The binder covers a largely helical surface of a DUF2508 domain-containing protein from Eubacteriaceae, where aromatic and aliphatic side chains lie among lysines and glutamates. The binder is a nanobody (VHH), numbered sequentially along its chain rather than by an antibody scheme. All structures and binding outcomes here come from computation, not measurement.

Target sequence: MKMTEYIQESNGIENRKKQWKEVLKTISKKTAEQLERERIRQEEKDFVQLINQAKEDWKNAQIYFEEVTDPDLIELAIYQMEAAKVFYMYLLKEAKRKGISA

Starting nanobody: QVQLVESGGGSVQPGESLRLSCQASGRLSDFLAVAWYRQAPGKQRELVARITSKGRTDYGDSAWGRFTISRDNTRNTVYLQMTSLNVEDTAVYYCNGLLDIDSVPDPAFSYWGRGTQVTVSS

The two are predicted to dock like this:
Amino acid sequence: MKMTEYIQESNGIENRKKQWKEVLKTISKKTAEQLERERIRQEEKDFVQLINQAKEDWKNAQIYFEEVTDPDLIELAIYQMEAAKVFYMYLLKEAKRKGISA
Amino acid sequence: QVQLVESGGGSVQPGESLRLSCQASGRLSDFLAVAWYRQAPGKQRELVARITSKGRTDYGDSAWGRFTISRDNTRNTVYLQMTSLNVEDTAVYYCNGLLDIDSVPDPAFSYWGRGTQVTVSS
Repeated sequence: MKMTEYIQESNGIENRKKQWKEVLKTISKKTAEQLERERIRQEEKDFVQLINQAKEDWKNAQIYFEEVTDPDLIELAIYQMEAAKVFYMYLLKEAKRKGISA
Repeated sequence: QVQLVESGGGSVQPGESLRLSCQASGRLSDFLAVAWYRQAPGKQRELVARITSKGRTDYGDSAWGRFTISRDNTRNTVYLQMTSLNVEDTAVYYCNGLLDIDSVPDPAFSYWGRGTQVTVSS
């Protein structure tokens, strides 16, 4: 094999490697963008589930208030409902600020 | 915005009766409970009576079986019937509503009326 043919073939391989590196960068960028979109979707799903749990906690506090018979516990039941409602309303405000539909 | 408006206050002599009204601007079914509180000068506000949307009633110590809370869904009104009034019942009486979670989306947890004065004096 002549030295000039080896150098010329080596330059062709380097150009193909450079092209393949650009293709791999593009694929990696598209994959990273897909993973980022999936991460954002999962964060939104987790936040919606937090909202749904907070609403259920408020409903459960309301059920407790409706069933409590001990007069010394009625005020506690009211405070528990208020706390649960405030947290639920906070999460709804955060969803609106984040653009999450809940 | 939901509003609660008290009426029926006034001046009476000891032993007489009054009926207070609390009218909701919306539906009474939007409230889990409606309550009457009172505050005399220099005293903390205290519960007088509460009625839930299901009709359960609770009375504060100040009522001593003299007061009766009731509701009329067709008039969107909660009543406090007060009998055997004495000077110690002199106070501003406030209506309070607790929002049912399944009701209209209003951010406030509870709603207060402006109050109605009850004065018992000879």

Each round edits the nanobody and compares the variant with the reference, the best design so far.

## Round 1

Problem: With L to F at position 98 and I to R at position 101, is the variant predicted to bind more strongly or more weakly than the starting design?

Solution: More weakly. In the reference, these CDR3 residues rest against the target, L98 on I78 and I101 on K55, W58 and K59. The variant has no reliable placement. Arginine near two lysines may be repelled, or phenylalanine may crowd its site, but the effects cannot be separated.

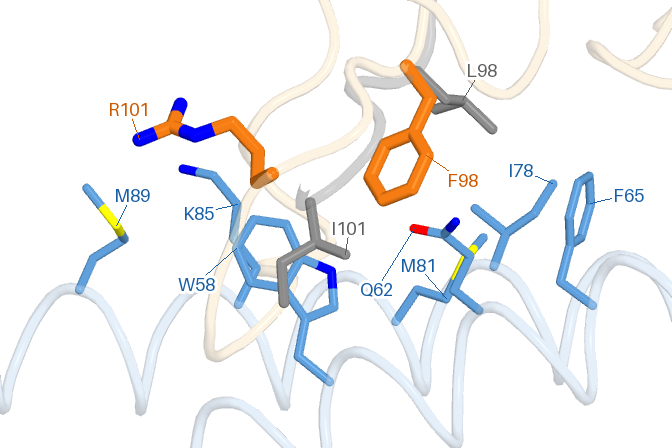
Edits at 98 (L to F) and 101 (I to R) on the earlier pose, with old side chains gray, new ones orange and target residues, including W58 and I78, blue. Here and below, any dashes link polar atoms that lie close in one sampled model; only those that persist from model to model count as bonds in the text.

## Round 2

Problem: Is a variant with I to R at position 101 and A to G at position 108 expected to out-bind the reference?

Solution: No, it falls short. The binder's A108 only grazes target K85, and the variant cannot be placed with confidence. The recurring arginine is a suspect, though glycine could also loosen CDR3.

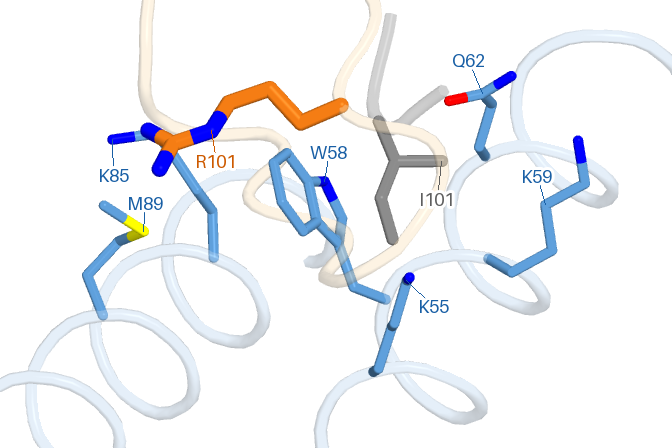
I to R at position 101 on the earlier pose, near target K55, W58 and K59.

## Round 3

Problem: What is the likely effect of K to A at position 54 with I to L at position 101?

Solution: A predicted loss in binding. Alanine cannot make the salt bridge from K54 in CDR2 to target E66, and leucine reshapes the side chain lying on target W58. The pose becomes uncertain, and either edit could be responsible.

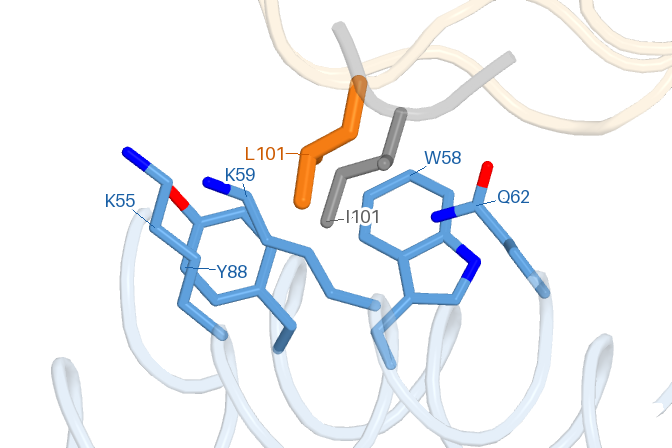
I to L at position 101, near target K55, W58, K59 and Q62.

## Round 4

Problem: Does L to Y at position 32 make a stronger or weaker predicted binder?

Solution: Weaker. L32 in CDR1 nestles among target Q62, F65, E66 and M81, whereas the tyrosine variant finds no dependable pose. The space is probably too tight for an aromatic ring.

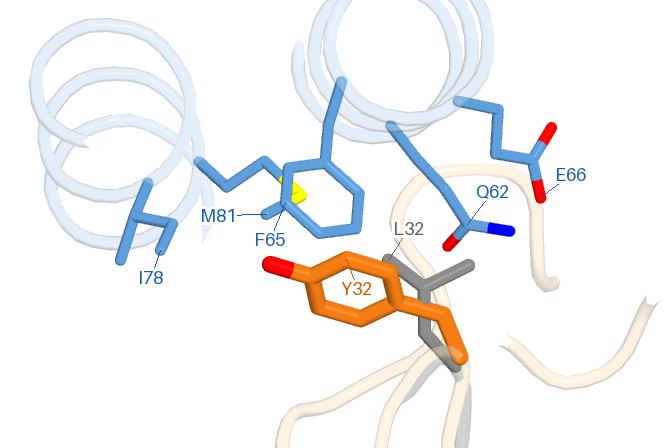
L to Y at position 32 on the earlier pose, near target Q62, F65, E66 and M81.

## Round 5

Problem: Can F to T at position 109 beat the reference in predicted binding?

Solution: No, it roughly ties. F109 in CDR3 lies against target I78, M81, E82 and K85, while threonine makes no lasting contact. The ring apparently contributes less than its contacts suggest. The starting design remains the reference.

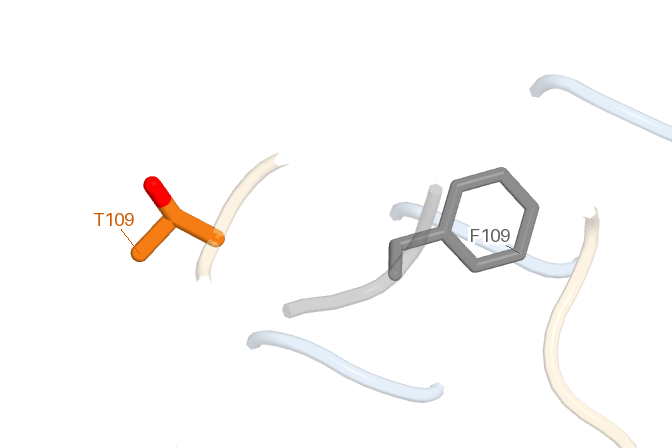
F to T at position 109, with the old binder laid onto the new pose and no target residue close enough to draw.

## Round 6

Problem: What is L to V at position 32 likely to do?

Solution: It brings a predicted gain in binding. Valine keeps leucine's contacts with target Q62, F65 and E66 but drops M81. Together with the tyrosine result, this suggests that a compact side chain lets CDR1 sit more comfortably. V32 is carried forward.

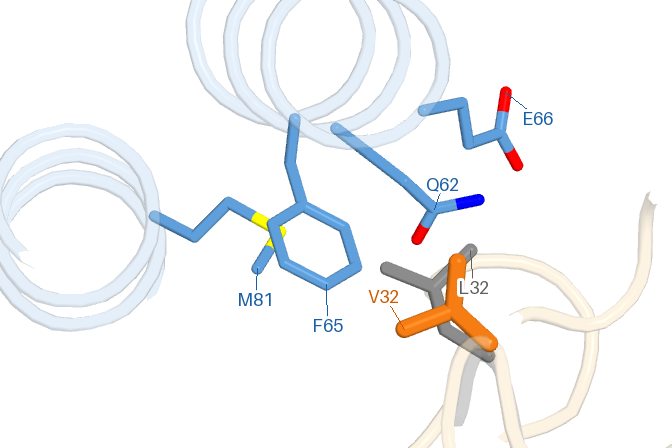
L to V at position 32, near target Q62, F65, E66 and M81.

## Round 7

Problem: With L to H at position 98, is modelled binding stronger or weaker?

Solution: Weaker. The reference's L98 touches target I78 and M81, and with histidine the placement is unreliable. A polar ring plausibly suits this greasy patch less well than leucine does.

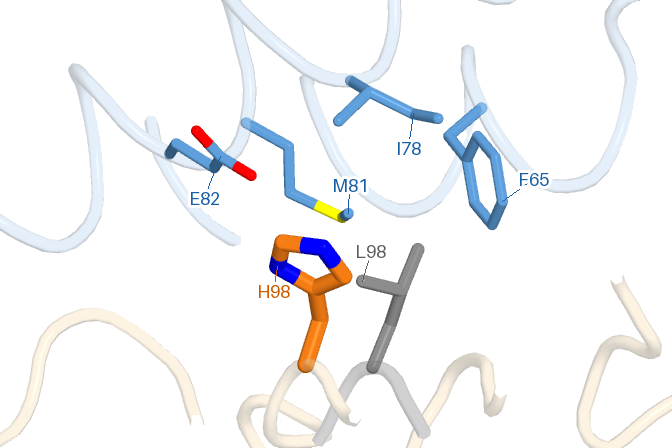
L to H at position 98, near target F65, I78, M81 and E82.

## Round 8

Problem: Is the variant with R to M at position 56 expected to out-bind the reference?

Solution: No, it falls far short. R56 in CDR2 hydrogen-bonds to the target backbone at F65, E66 and V68, where a helix gives way to a loop. Methionine has no side-chain donors, which may explain why no convincing pose emerges.

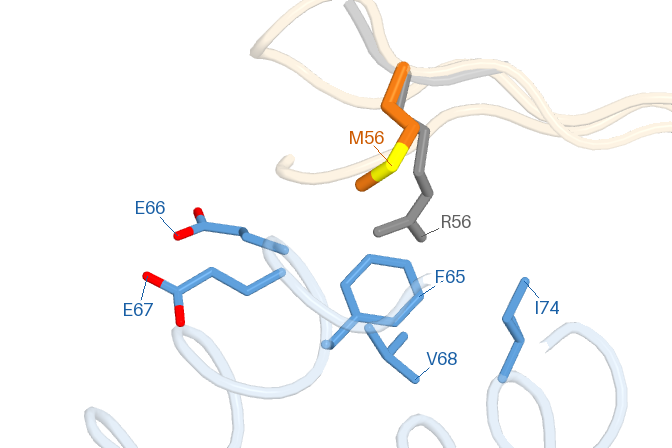
R to M at position 56 on the earlier pose, near target F65, E66 and V68.

## Round 9

Problem: What is the likely effect of I to Y at position 101 with F to P at position 109?

Solution: A large predicted gain. Like isoleucine, Y101 lies on target K55, W58 and K59 and keeps a backbone hydrogen bond to Q62. F109 by now only brushes target E82 and K85, whereas P109 touches M89 and hydrogen-bonds through its backbone to K85. Tyrosine may cover the tryptophan and lysine stems better, and proline may stiffen CDR3, but neither is tested alone. Both edits join the reference.

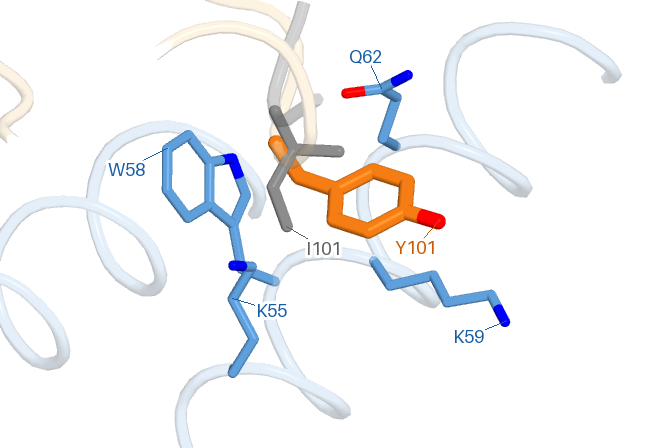
I to Y at position 101, near target K55, W58, K59 and Q62.

## Round 10

Problem: Does A to T at position 108 strengthen or weaken predicted binding?

Solution: Neither, it is about on par. Both residues hydrogen-bond to target K85 through their backbone, so the small side-chain change seems to matter little. The reference keeps A108.

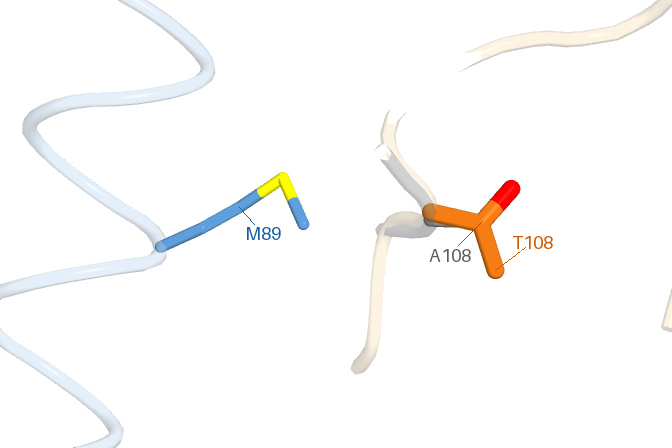
A to T at position 108, near target M89.

## Round 11

Problem: Can D to L at position 100 outdo the reference in modelled binding?

Solution: No, it falls well behind. D100 in CDR3 hydrogen-bonds to target Q62. Leucine's side chain cannot, and the variant has no trustworthy pose, suggesting that this polar link helps position the loop.

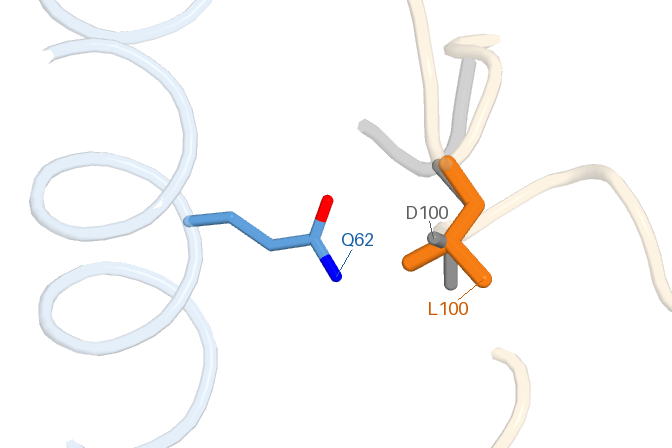
D to L at position 100 on the earlier pose, near target Q62.

## Round 12

Problem: What is the likely effect of R to I at position 56?

Solution: A large predicted loss. Arginine's hydrogen bonds to the target backbone at F65 and V68 vanish, and isoleucine makes no stable contact. The binder's Y101 gains packing on target Q62, but its V32 loses E66 and its P107 loses W58 and M89. As with methionine, a hydrophobic side chain seems unable to replace this polar anchor.

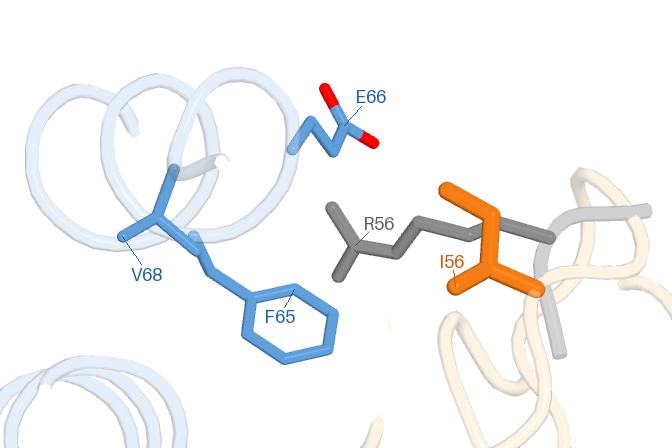
R to I at position 56, near target F65, E66 and V68.

## Round 13

Problem: Is the variant with D to N at position 106 a stronger or weaker predicted binder?

Solution: Much weaker. D106 in CDR3 has no persistent target contact, yet asparagine leaves the pose uncertain. The contacts do not explain this. The negative charge may support the loop's shape or complement the target's lysines from a distance.

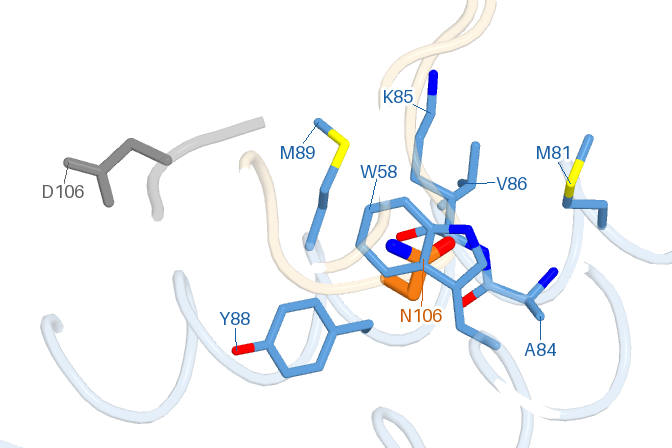
D to N at position 106 on the earlier pose, with target W58, K85, Y88 and M89.

## Round 14

Problem: Is a variant with Y to P at position 101 and A to R at position 108 expected to out-bind the reference?

Solution: No, it trails by a wide margin and has no reliable placement. Proline removes the ring lying on target K55, W58 and K59 and may disturb the backbone bond to Q62. Arginine adds positive charge where A108 bonds to target K85. Either could do the damage.

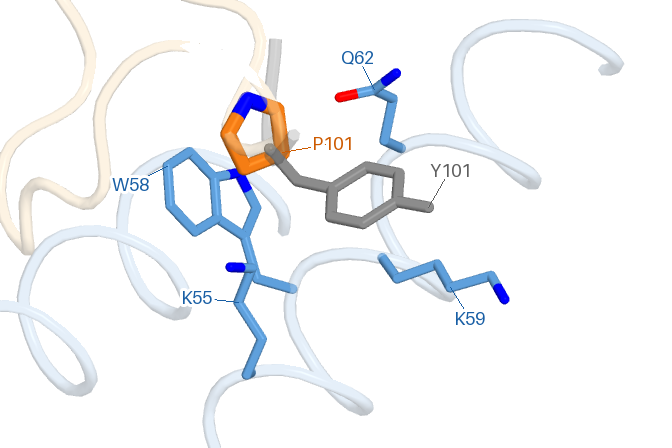
Y to P at position 101 on the earlier pose, near target K55, W58, K59 and Q62.

## Round 15

Problem: What is T to I at position 57 likely to do?

Solution: It gives a predicted gain in binding. Neither residue steadily touches the target, so the effect is probably indirect, perhaps a subtle shift in CDR2. The binder's K54 gains packing on target E66 and its L98 on F65, while its R50 loses I78. I57 is carried forward.

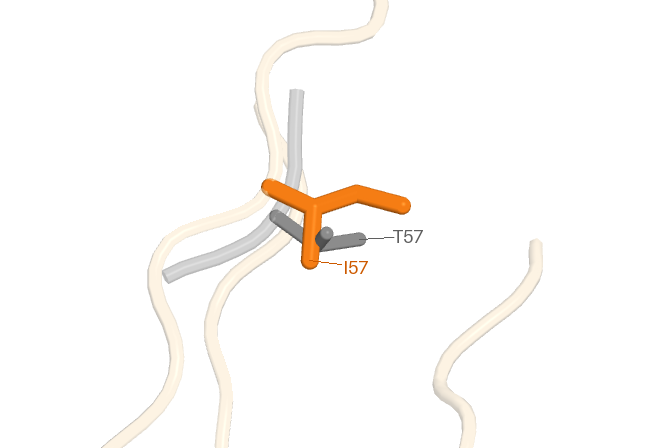
T to I at position 57, with no target residue close enough to draw.

## Round 16

Problem: Does S to L at position 110 make predicted binding stronger or weaker?

Solution: Far weaker. Both residues merely skim target K85, but contacts shift elsewhere in CDR3. The binder's P107 loses target W58 and K85, and its A108 loses the backbone bond to K85. New packing of binder L99 on K85 and Y101 on Q62 apparently does not compensate. The larger side chain may push the loop out of place.

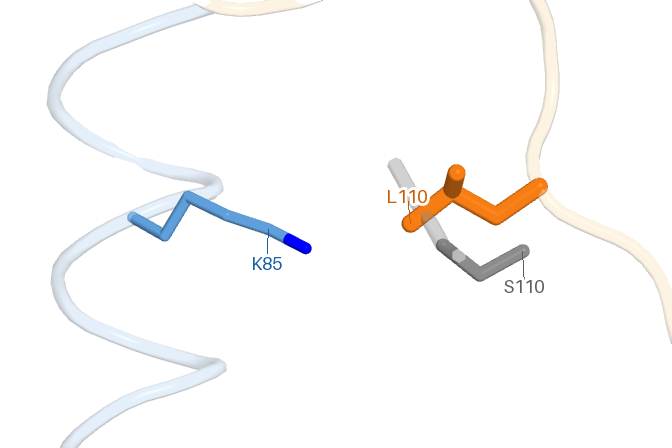
S to L at position 110, near target K85.

## The resulting design

The best design comes from round 15 and carries V32, I57, Y101 and P109. It has a confidently modelled interface and is predicted to bind far better than the start.

Final nanobody: QVQLVESGGGSVQPGESLRLSCQASGRLSDFVAVAWYRQAPGKQRELVARITSKGRIDYGDSAWGRFTISRDNTRNTVYLQMTSLNVEDTAVYYCNGLLDYDSVPDPAPSYWGRGTQVTVSS

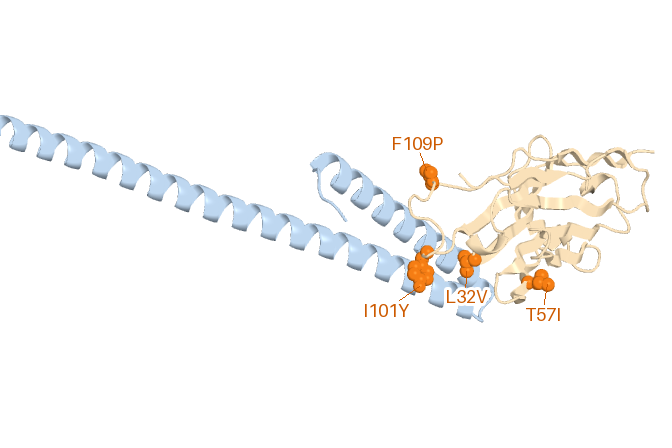
The final complex, with the target pale blue, the binder pale orange and side chains that differ from the start as orange spheres.

## What this target wants

The predictions favor hydrophobic cover for target F65, I78 and M81, with a compact side chain such as valine at binder position 32 and leucine at 98. Around that patch they favor polar anchors, especially binder R56 on the target backbone at F65 and V68, and binder D100 on Q62. The binder's K54 also pairs with target E66, though it is never edited alone.

In CDR3, the favored combination is Y101 over target K55, W58 and K59 with P109 by M89, while the backbone at 108 and 109 bonds to target K85. Isoleucine at 57 and aspartate at 106 are preferred despite making no steady contact.

The predictions argue against tyrosine at 32, histidine at 98, hydrophobic replacements at 56 or 100, asparagine at 106 and leucine at 110. Arginine near the target's lysines also looks unfavorable, although that evidence comes only from paired edits.